# Substitutions in a minibinder against a VOC family protein

The target was a VOC family protein from Actinomadura.

Target sequence: MPEVSRYAVGAPCWLDLASPDVGASKEFYRGLFGWSSYTLTVDTFGDYEMFTLGGVQGPEVAAMQGLLDSTQQPSWTCYFSTGDAQECSRAVAAAGGQEQAEPRAVAHLGRMAQFADTRGADFGVWEPYEFPGAAVWDEPSALSWVELVAPDVGEARRFYGEVFGWTAVDRPYYRSGYTVWKVDDHPVAGMIPMDEFWPADHPTHWMPYFTVTDCDASAARAVELGARLRVPPSDVPSARFAVMNDPVGARLAIVTQSRVY

Starting binder sequence: MSELAKKIEKRLEEAKEILEESKDEENIQEAQLILNSILDFFPDVDDSELEEVKDEFEEDDLIYKIIKLYLEKKDLNDVSDLVKEILGI

Predicted complex (target, then binder):
Amino acid sequence: MPEVSRYAVGAPCWLDLASPDVGASKEFYRGLFGWSSYTLTVDTFGDYEMFTLGGVQGPEVAAMQGLLDSTQQPSWTCYFSTGDAQECSRAVAAAGGQEQAEPRAVAHLGRMAQFADTRGADFGVWEPYEFPGAAVWDEPSALSWVELVAPDVGEARRFYGEVFGWTAVDRPYYRSGYTVWKVDDHPVAGMIPMDEFWPADHPTHWMPYFTVTDCDASAARAVELGARLRVPPSDVPSARFAVMNDPVGARLAIVTQSRVY
Amino acid sequence: MSELAKKIEKRLEEAKEILEESKDEENIQEAQLILNSILDFFPDVDDSELEEVKDEFEEDDLIYKIIKLYLEKKDLNDVSDLVKEILGI
């Protein structure tokens, strides 16, 4: 199996789940994606569950940690690769974002930091040492895309452009528009505007997309395992996707890319 | 009409306008995504509030039927199928 050994600076490279019930989350993602897990004890974090494909010895695809307290909302946090987490922290502050957790070592694997953008969307950065990020990308049961839901797409374009050097291209797929962010002409993330249905104070957020071979089958399986569908399997150009809350309430998407001939 | 009812009605009209311009693949996909944004909102609203919104519409209105089916089944696939059938997509 080809494994990813490096991510471009600014590209999404990792994600972790904050879960109020680590056991239930393990069961759900095992049933849906076939993930196994092992525990990594990190001096500054405590227990950090590493999810793997193909058994406990297989490639890492995501992580999970218990909630810090009962008021924290269950969520997936998306991490973007950086060459220097401290420089990224300064860039975030200069762009008007907030540092949520200062840059800190994660054992010998790398350094992570956590931020919010100007509208409060949580995200992280990963500075790799021995661990480049997810070992598998855009294969069944692995991360393949991340998407921001933002109340002000222009403000978001400015912020992420300043922090990560992203460039933006508009796609004419929808009347409200779809932004594709790029690093060195390679797509790295998408953005959709928050529409008027969202409450004015609804938090802006990043949402991960996981590749599956059959979106309809996986969505049905997820519901059997206790997920709640938010967007049923739906066609878009070159893909079919669904959006759900997992059993603990964390939002995620699954996607099947079109298999051209 | 409540604020929520107005938002749902406006969103449905946007989908209908797109389909009125043409029913090519791109417009059907866009209309479907607009309709899905309505459905994505329902789990965040108390059932009693949805019941009140439903009752602001006549029984043959699409919005009434959408909310009624959601409250009865809590299955977004069934609601999505109903919407597609009524809009001819």

All structures and binding changes described here were computed, and none were measured.

## Trial 1: D44L

When D44L was introduced into the starting binder, predicted binding weakened greatly. D44, on binder helix 2, had formed a salt bridge with target R230. Leucine is similar in size to aspartate but has no charge to offer an arginine, which probably explained the loss. The variant could not be placed reliably on the target, and the starting design remained the current lead.

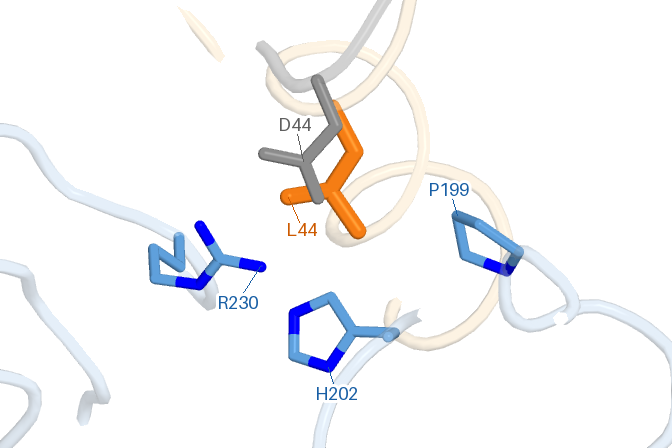
D44L, with the old side chain in gray, the new one in orange, and target P199, H202 and R230 in blue. Only one of the repeated predictions is pictured each time, with dashes for its possible hydrogen bonds; only those that persist from model to model count as bonds in the text.

## Trial 2: S37K and D44W

The effect of S37K with D44W on predicted binding was strongly detrimental. On binder helix 2, S37 had only grazed target D195 and F197, while D44 had paired with target R230. No dependable arrangement emerged for the variant. Losing the salt bridge again was a plausible cause, although the added lysine could also have contributed. Neither substitution was kept.

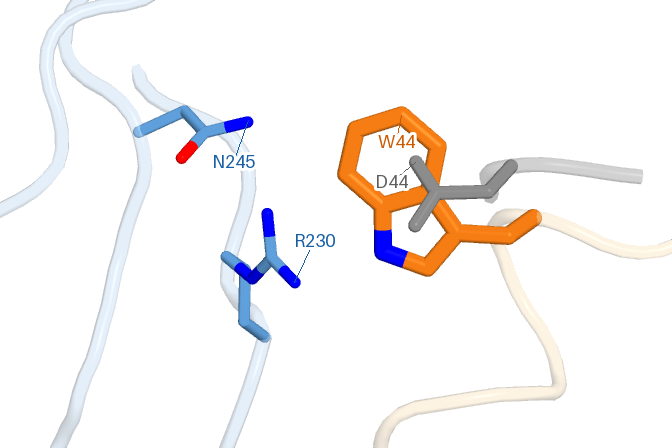
D44W beside target R230 and N245.

## Trial 3: I18A and I38Y

Swapped into the current lead, I18A and I38Y impaired modelled binding. I18 on binder helix 1 had rested against target R175, and I38 on helix 2 against target F197. Alanine may have removed useful nonpolar surface, or tyrosine may have crowded the phenylalanine. The two effects could not be separated, the variant's placement was uncertain, and both substitutions were dropped.

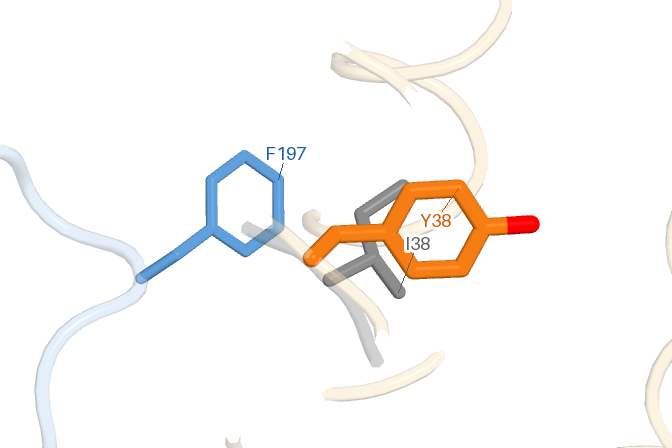
I38Y beside target F197.

## Trial 4: I8E and D40L

The predicted outcome for I8E with D40L, compared with the current lead, was a large loss. I8 on binder helix 1 had lain against target F197. D40 on helix 2 had formed salt bridges with target R230 and R251, along with a backbone hydrogen bond to R230 and a contact with V231.

The pair put a charge where an aromatic ring had been met and removed one where two arginines had been met. Either mismatch could have mattered, and the discarded variant gave no trustworthy complex to examine.

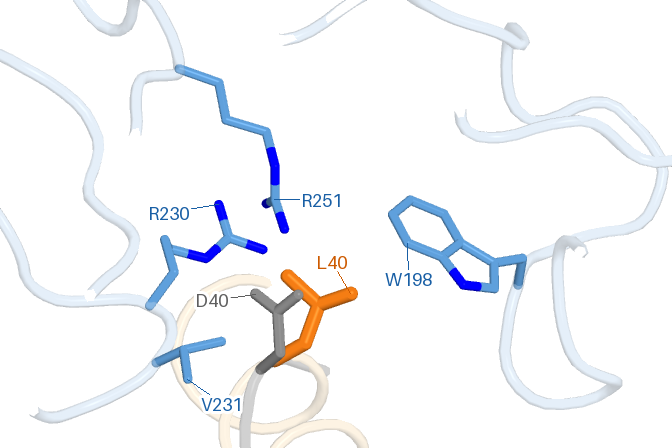
D40L laid onto the earlier design's pose, with target W198, R230, V231 and R251.

## Trial 5: E26Q

When E26Q was introduced, predicted binding stayed about the same. E26 on binder helix 2 had brushed target P172 and Y173, and the glutamine made similarly faint contact with Y173 and Y174. Elsewhere, binder L76 lost its contact with target P232. The charge at this peripheral position seemed to matter little, and the current lead was unchanged.

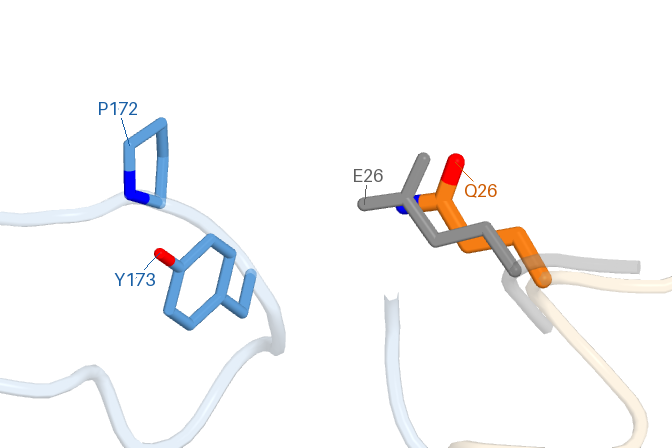
E26Q near target P172 and Y173.

## Trial 6: L39K

The effect of L39K on computed binding was severely detrimental. L39 on binder helix 2 had made only glancing contact with target R230, so lost contacts hardly accounted for the result. A lysine there might have been repelled by the arginine or disturbed the binder's own packing, but no reliable bound structure was available to check either idea. Leucine was retained.

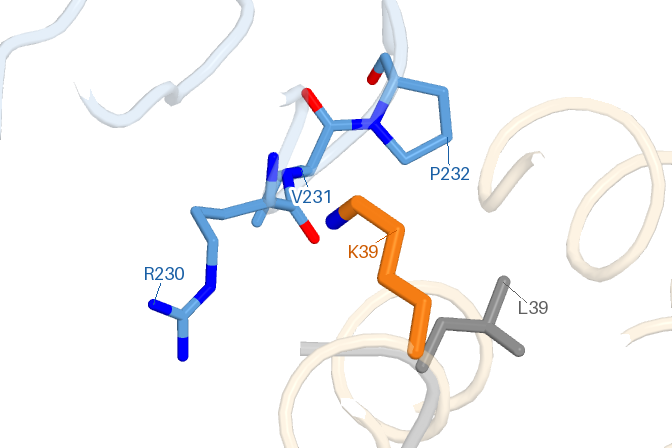
L39K laid onto the earlier design's pose, with target R230, V231 and P232.

## Trial 7: Q32Y and L33V

Placed in the current lead, Q32Y and L33V sharply impaired predicted binding. Both lay on binder helix 2, where Q32 had no consistent partner but L33 had nestled against target Y174, V236 and F241. Valine is shorter than leucine and less suited to a helix, so it may have filled this hydrophobic patch poorly. The new tyrosine could also have been responsible. The variant found no convincing position on the target and was set aside.

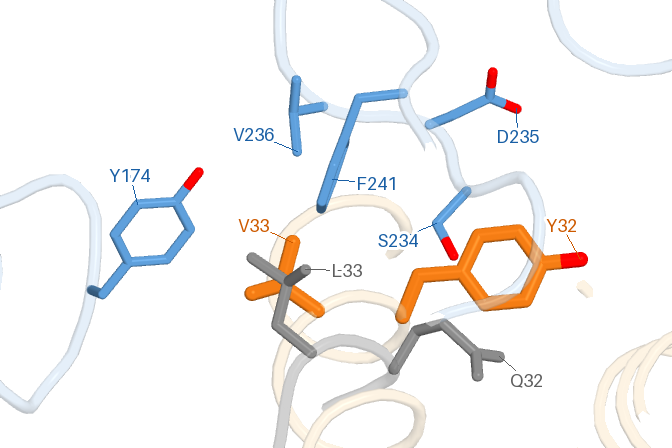
Q32Y and L33V with target Y174, S234, D235, V236 and F241.

## Trial 8: K10E

Relative to the current lead, the predicted outcome for K10E was a loss. K10 on binder helix 1 had formed a salt bridge with target E196. Reversing its charge presumably turned attraction into repulsion, although the new complex was too uncertain to show this. The lysine stayed.

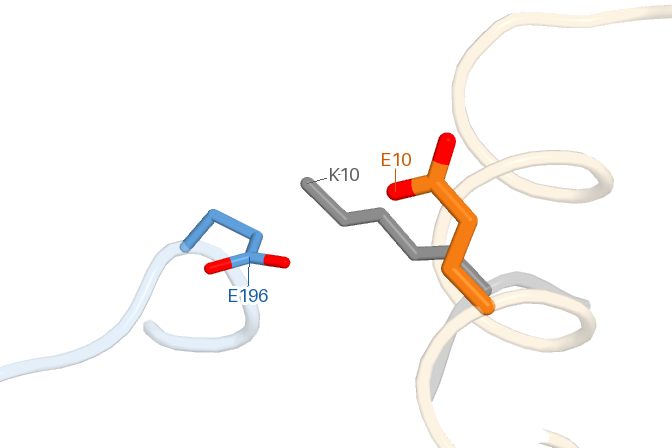
K10E beside target E196.

## Trial 9: Q29H

With Q29H in the binder, modelled binding remained roughly unchanged. Q29 on binder helix 2 had lain against target D235 and V236. Histidine kept both contacts and reached target P237, while binder K7 lost its hydrogen bond to the backbone of target E196. The position appeared to tolerate another polar side chain of similar reach, but the substitution was not carried forward.

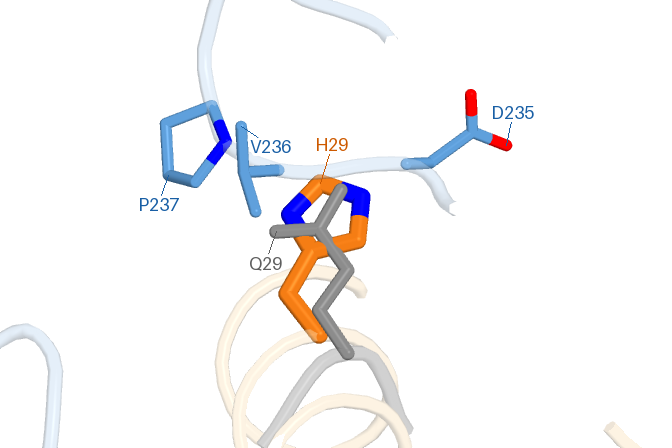
Q29H with target D235, V236 and P237.

## Trial 10: R11M

The effect of R11M on predicted binding was highly unfavorable. R11 on binder helix 1 had formed a salt bridge with target D195 and pressed against both D195 and F197. Methionine can mimic the nonpolar stem of arginine but not its flat, charged tip, which suggested that the tip was important. The variant's binding arrangement was unresolved, and arginine was kept.

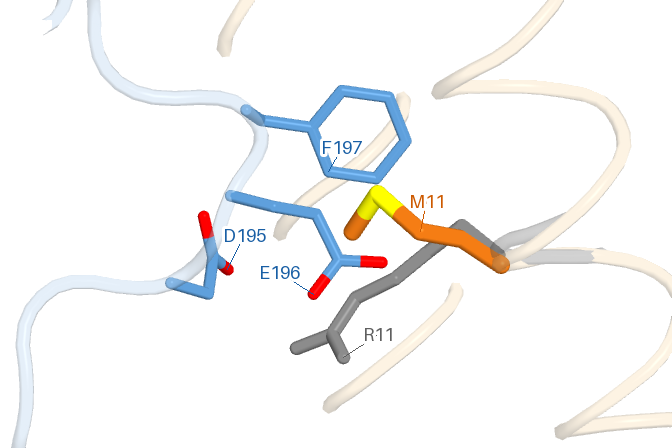
R11M laid onto the earlier design's pose, with target D195, E196 and F197.

## Trial 11: D75W

Swapped into the current lead, D75W boosted predicted binding. Position 75 lay in a binder loop, and neither aspartate nor tryptophan made lasting contact with the target. Elsewhere, binder K7 lost its hydrogen bond to target E196, binder L76 lost contact with target R230 and P232, and binder K73 came near the like charge of target R228. These changes did not explain the gain. The D75W variant became the current lead.

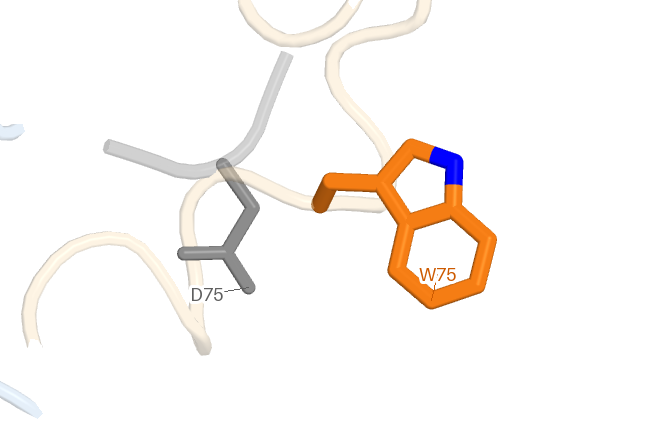
D75W, with no target residue close enough to be drawn.

## Trial 12: E9K and L76V

The predicted outcome for E9K with L76V, set against the current lead, was a gain. Position 9 on binder helix 1 had no regular target partner before or after. On helix 5, L76 had lacked stable contact in the current lead, whereas valine settled against target L229 and P232. Binder W75 also gained a contact with target V223, and binder K73 was no longer close to target R228.

The compact valine may have fitted this nonpolar patch better, but neither substitution was tested alone, so E9K could have helped too. Both joined D75W in the current lead.

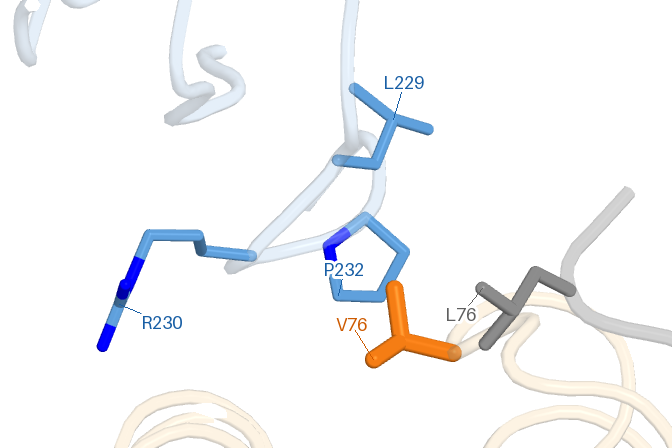
L76V with target L229, R230 and P232.

## Trial 13: D40E and F41R

When D40E and F41R were introduced, predicted binding fell steeply. On binder helix 2, D40 had bridged target R230 and R251 and touched W198 and V231, while F41 had sat against target F197, W198 and P199. Glutamate kept the charge, but its extra length may have misaligned the salt bridges. Arginine replaced an aromatic ring with a positive charge at a hydrophobic patch. Either could have done the damage, and the variant, which had no well-defined placement, was dropped.

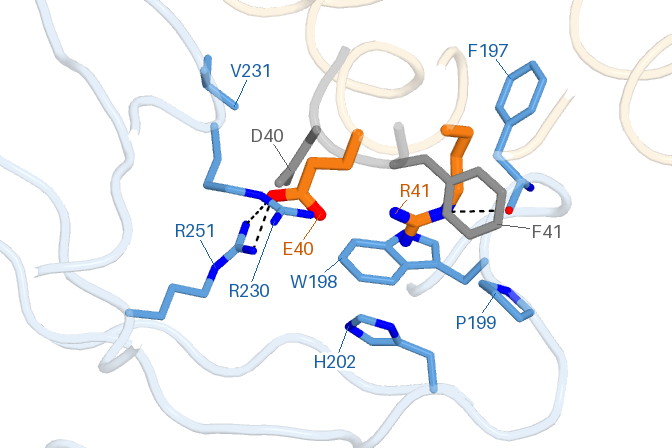
D40E and F41R with target F197, W198, P199, R230 and R251 among the surrounding residues.

## Trial 14: Q29S

The effect of Q29S on modelled binding was detrimental. In the current lead, binder Q29 had hydrogen-bonded to target Y174 and rested against Y174, D235 and V236. Serine only skimmed D235 and V236. Taken with the neutral result for histidine, this suggested that position 29 needed enough length to reach the target surface. Glutamine was retained.

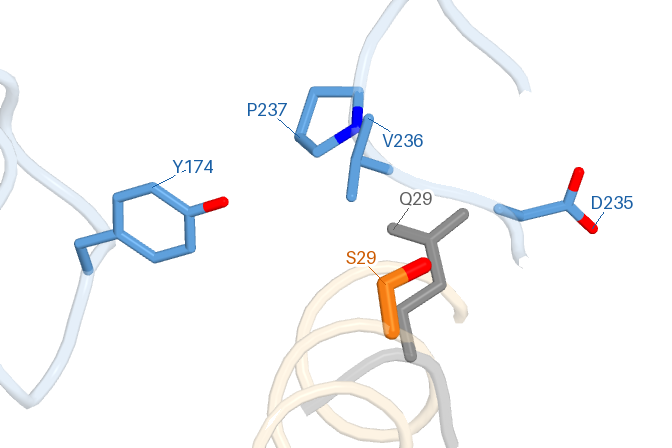
Q29S with target Y174, D235, V236 and P237.

## Trial 15: E30W

Brought into the current lead, E30W impaired predicted binding. E30 on binder helix 2 had contacted target Y174 and R175, holding the latter through both a salt bridge and a hydrogen bond to its backbone. Tryptophan lay against target Y173 and Y174 but gave up R175.

Binder I34 gained a contact with target Y174, but binder I18, L33 and D40 lost theirs with target R175, Y174 and W198, respectively. Binder E14 also came near the like charge of target E196. The new aromatic contact apparently could not repay the lost polar interactions and the wider disturbance, so glutamate stayed.

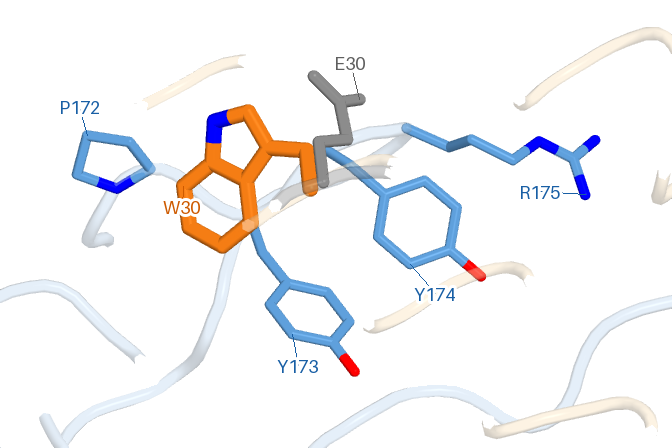
E30W with target P172, Y173, Y174 and R175.

## Trial 16: W75D

The predicted outcome for W75D, with the current lead as the comparison, was a large gain. In the binder loop, W75 had touched target V223 and L229, while the restored aspartate had no persistent partner, so these contacts did not explain the improvement.

The opposite substitution had helped before E9K and L76V were present. The preference at position 75 therefore seemed to depend on the rest of the sequence, perhaps on neighboring position 76, which is a reason to retest an accepted substitution after its surroundings change. W75D was kept.

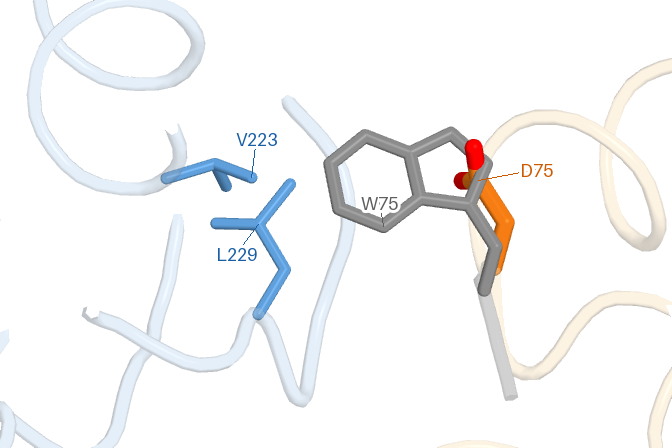
W75D near target V223 and L229.

## The final design

The design from trial 16 was the best overall, with predicted binding far better than that of the starting binder. Because position 75 had returned to aspartate, it differed from the start only by E9K and L76V.

Final binder sequence: MSELAKKIKKRLEEAKEILEESKDEENIQEAQLILNSILDFFPDVDDSELEEVKDEFEEDDLIYKIIKLYLEKKDVNDVSDLVKEILGI

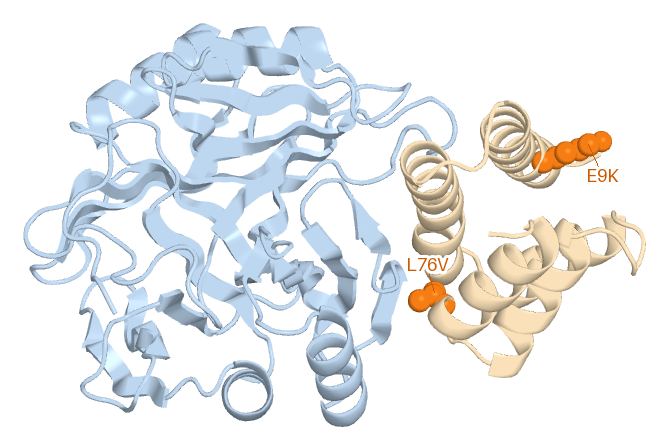
The final complex, with the target in pale blue, the binder in pale orange, and the E9K and L76V side chains as orange spheres.

## What the predictions favored against this target

Binder helix 2 carried most of the confidently modelled final interface. The predictions favored acidic side chains facing the target's arginines: binder E30 at R175, D40 at R230 and R251, and D44 at R230. Between these, they favored hydrophobic side chains, with binder L33 against target Y174, V236 and F241, binder I38 and F41 around target F197, and binder L39 against target P232. The evidence for positions 33, 38, 40 and 41 came from paired substitutions and was less direct. Binder position 29 suited a side chain with the reach of glutamine or histidine.

On helix 1, positive charges at binder positions 10 and 11 were favored near target E196 and D195, although only R11 kept its salt bridge in the final model. On helix 5, binder V76 met target L229, R230 and P232, and the best predicted combination joined it with binder K9 and D75.

The predictions argued against removing or reversing salt-bridging charges, putting lysine at binder position 39, shortening position 29 to serine, and assuming that a bulky residue helped simply because it touched more of the target.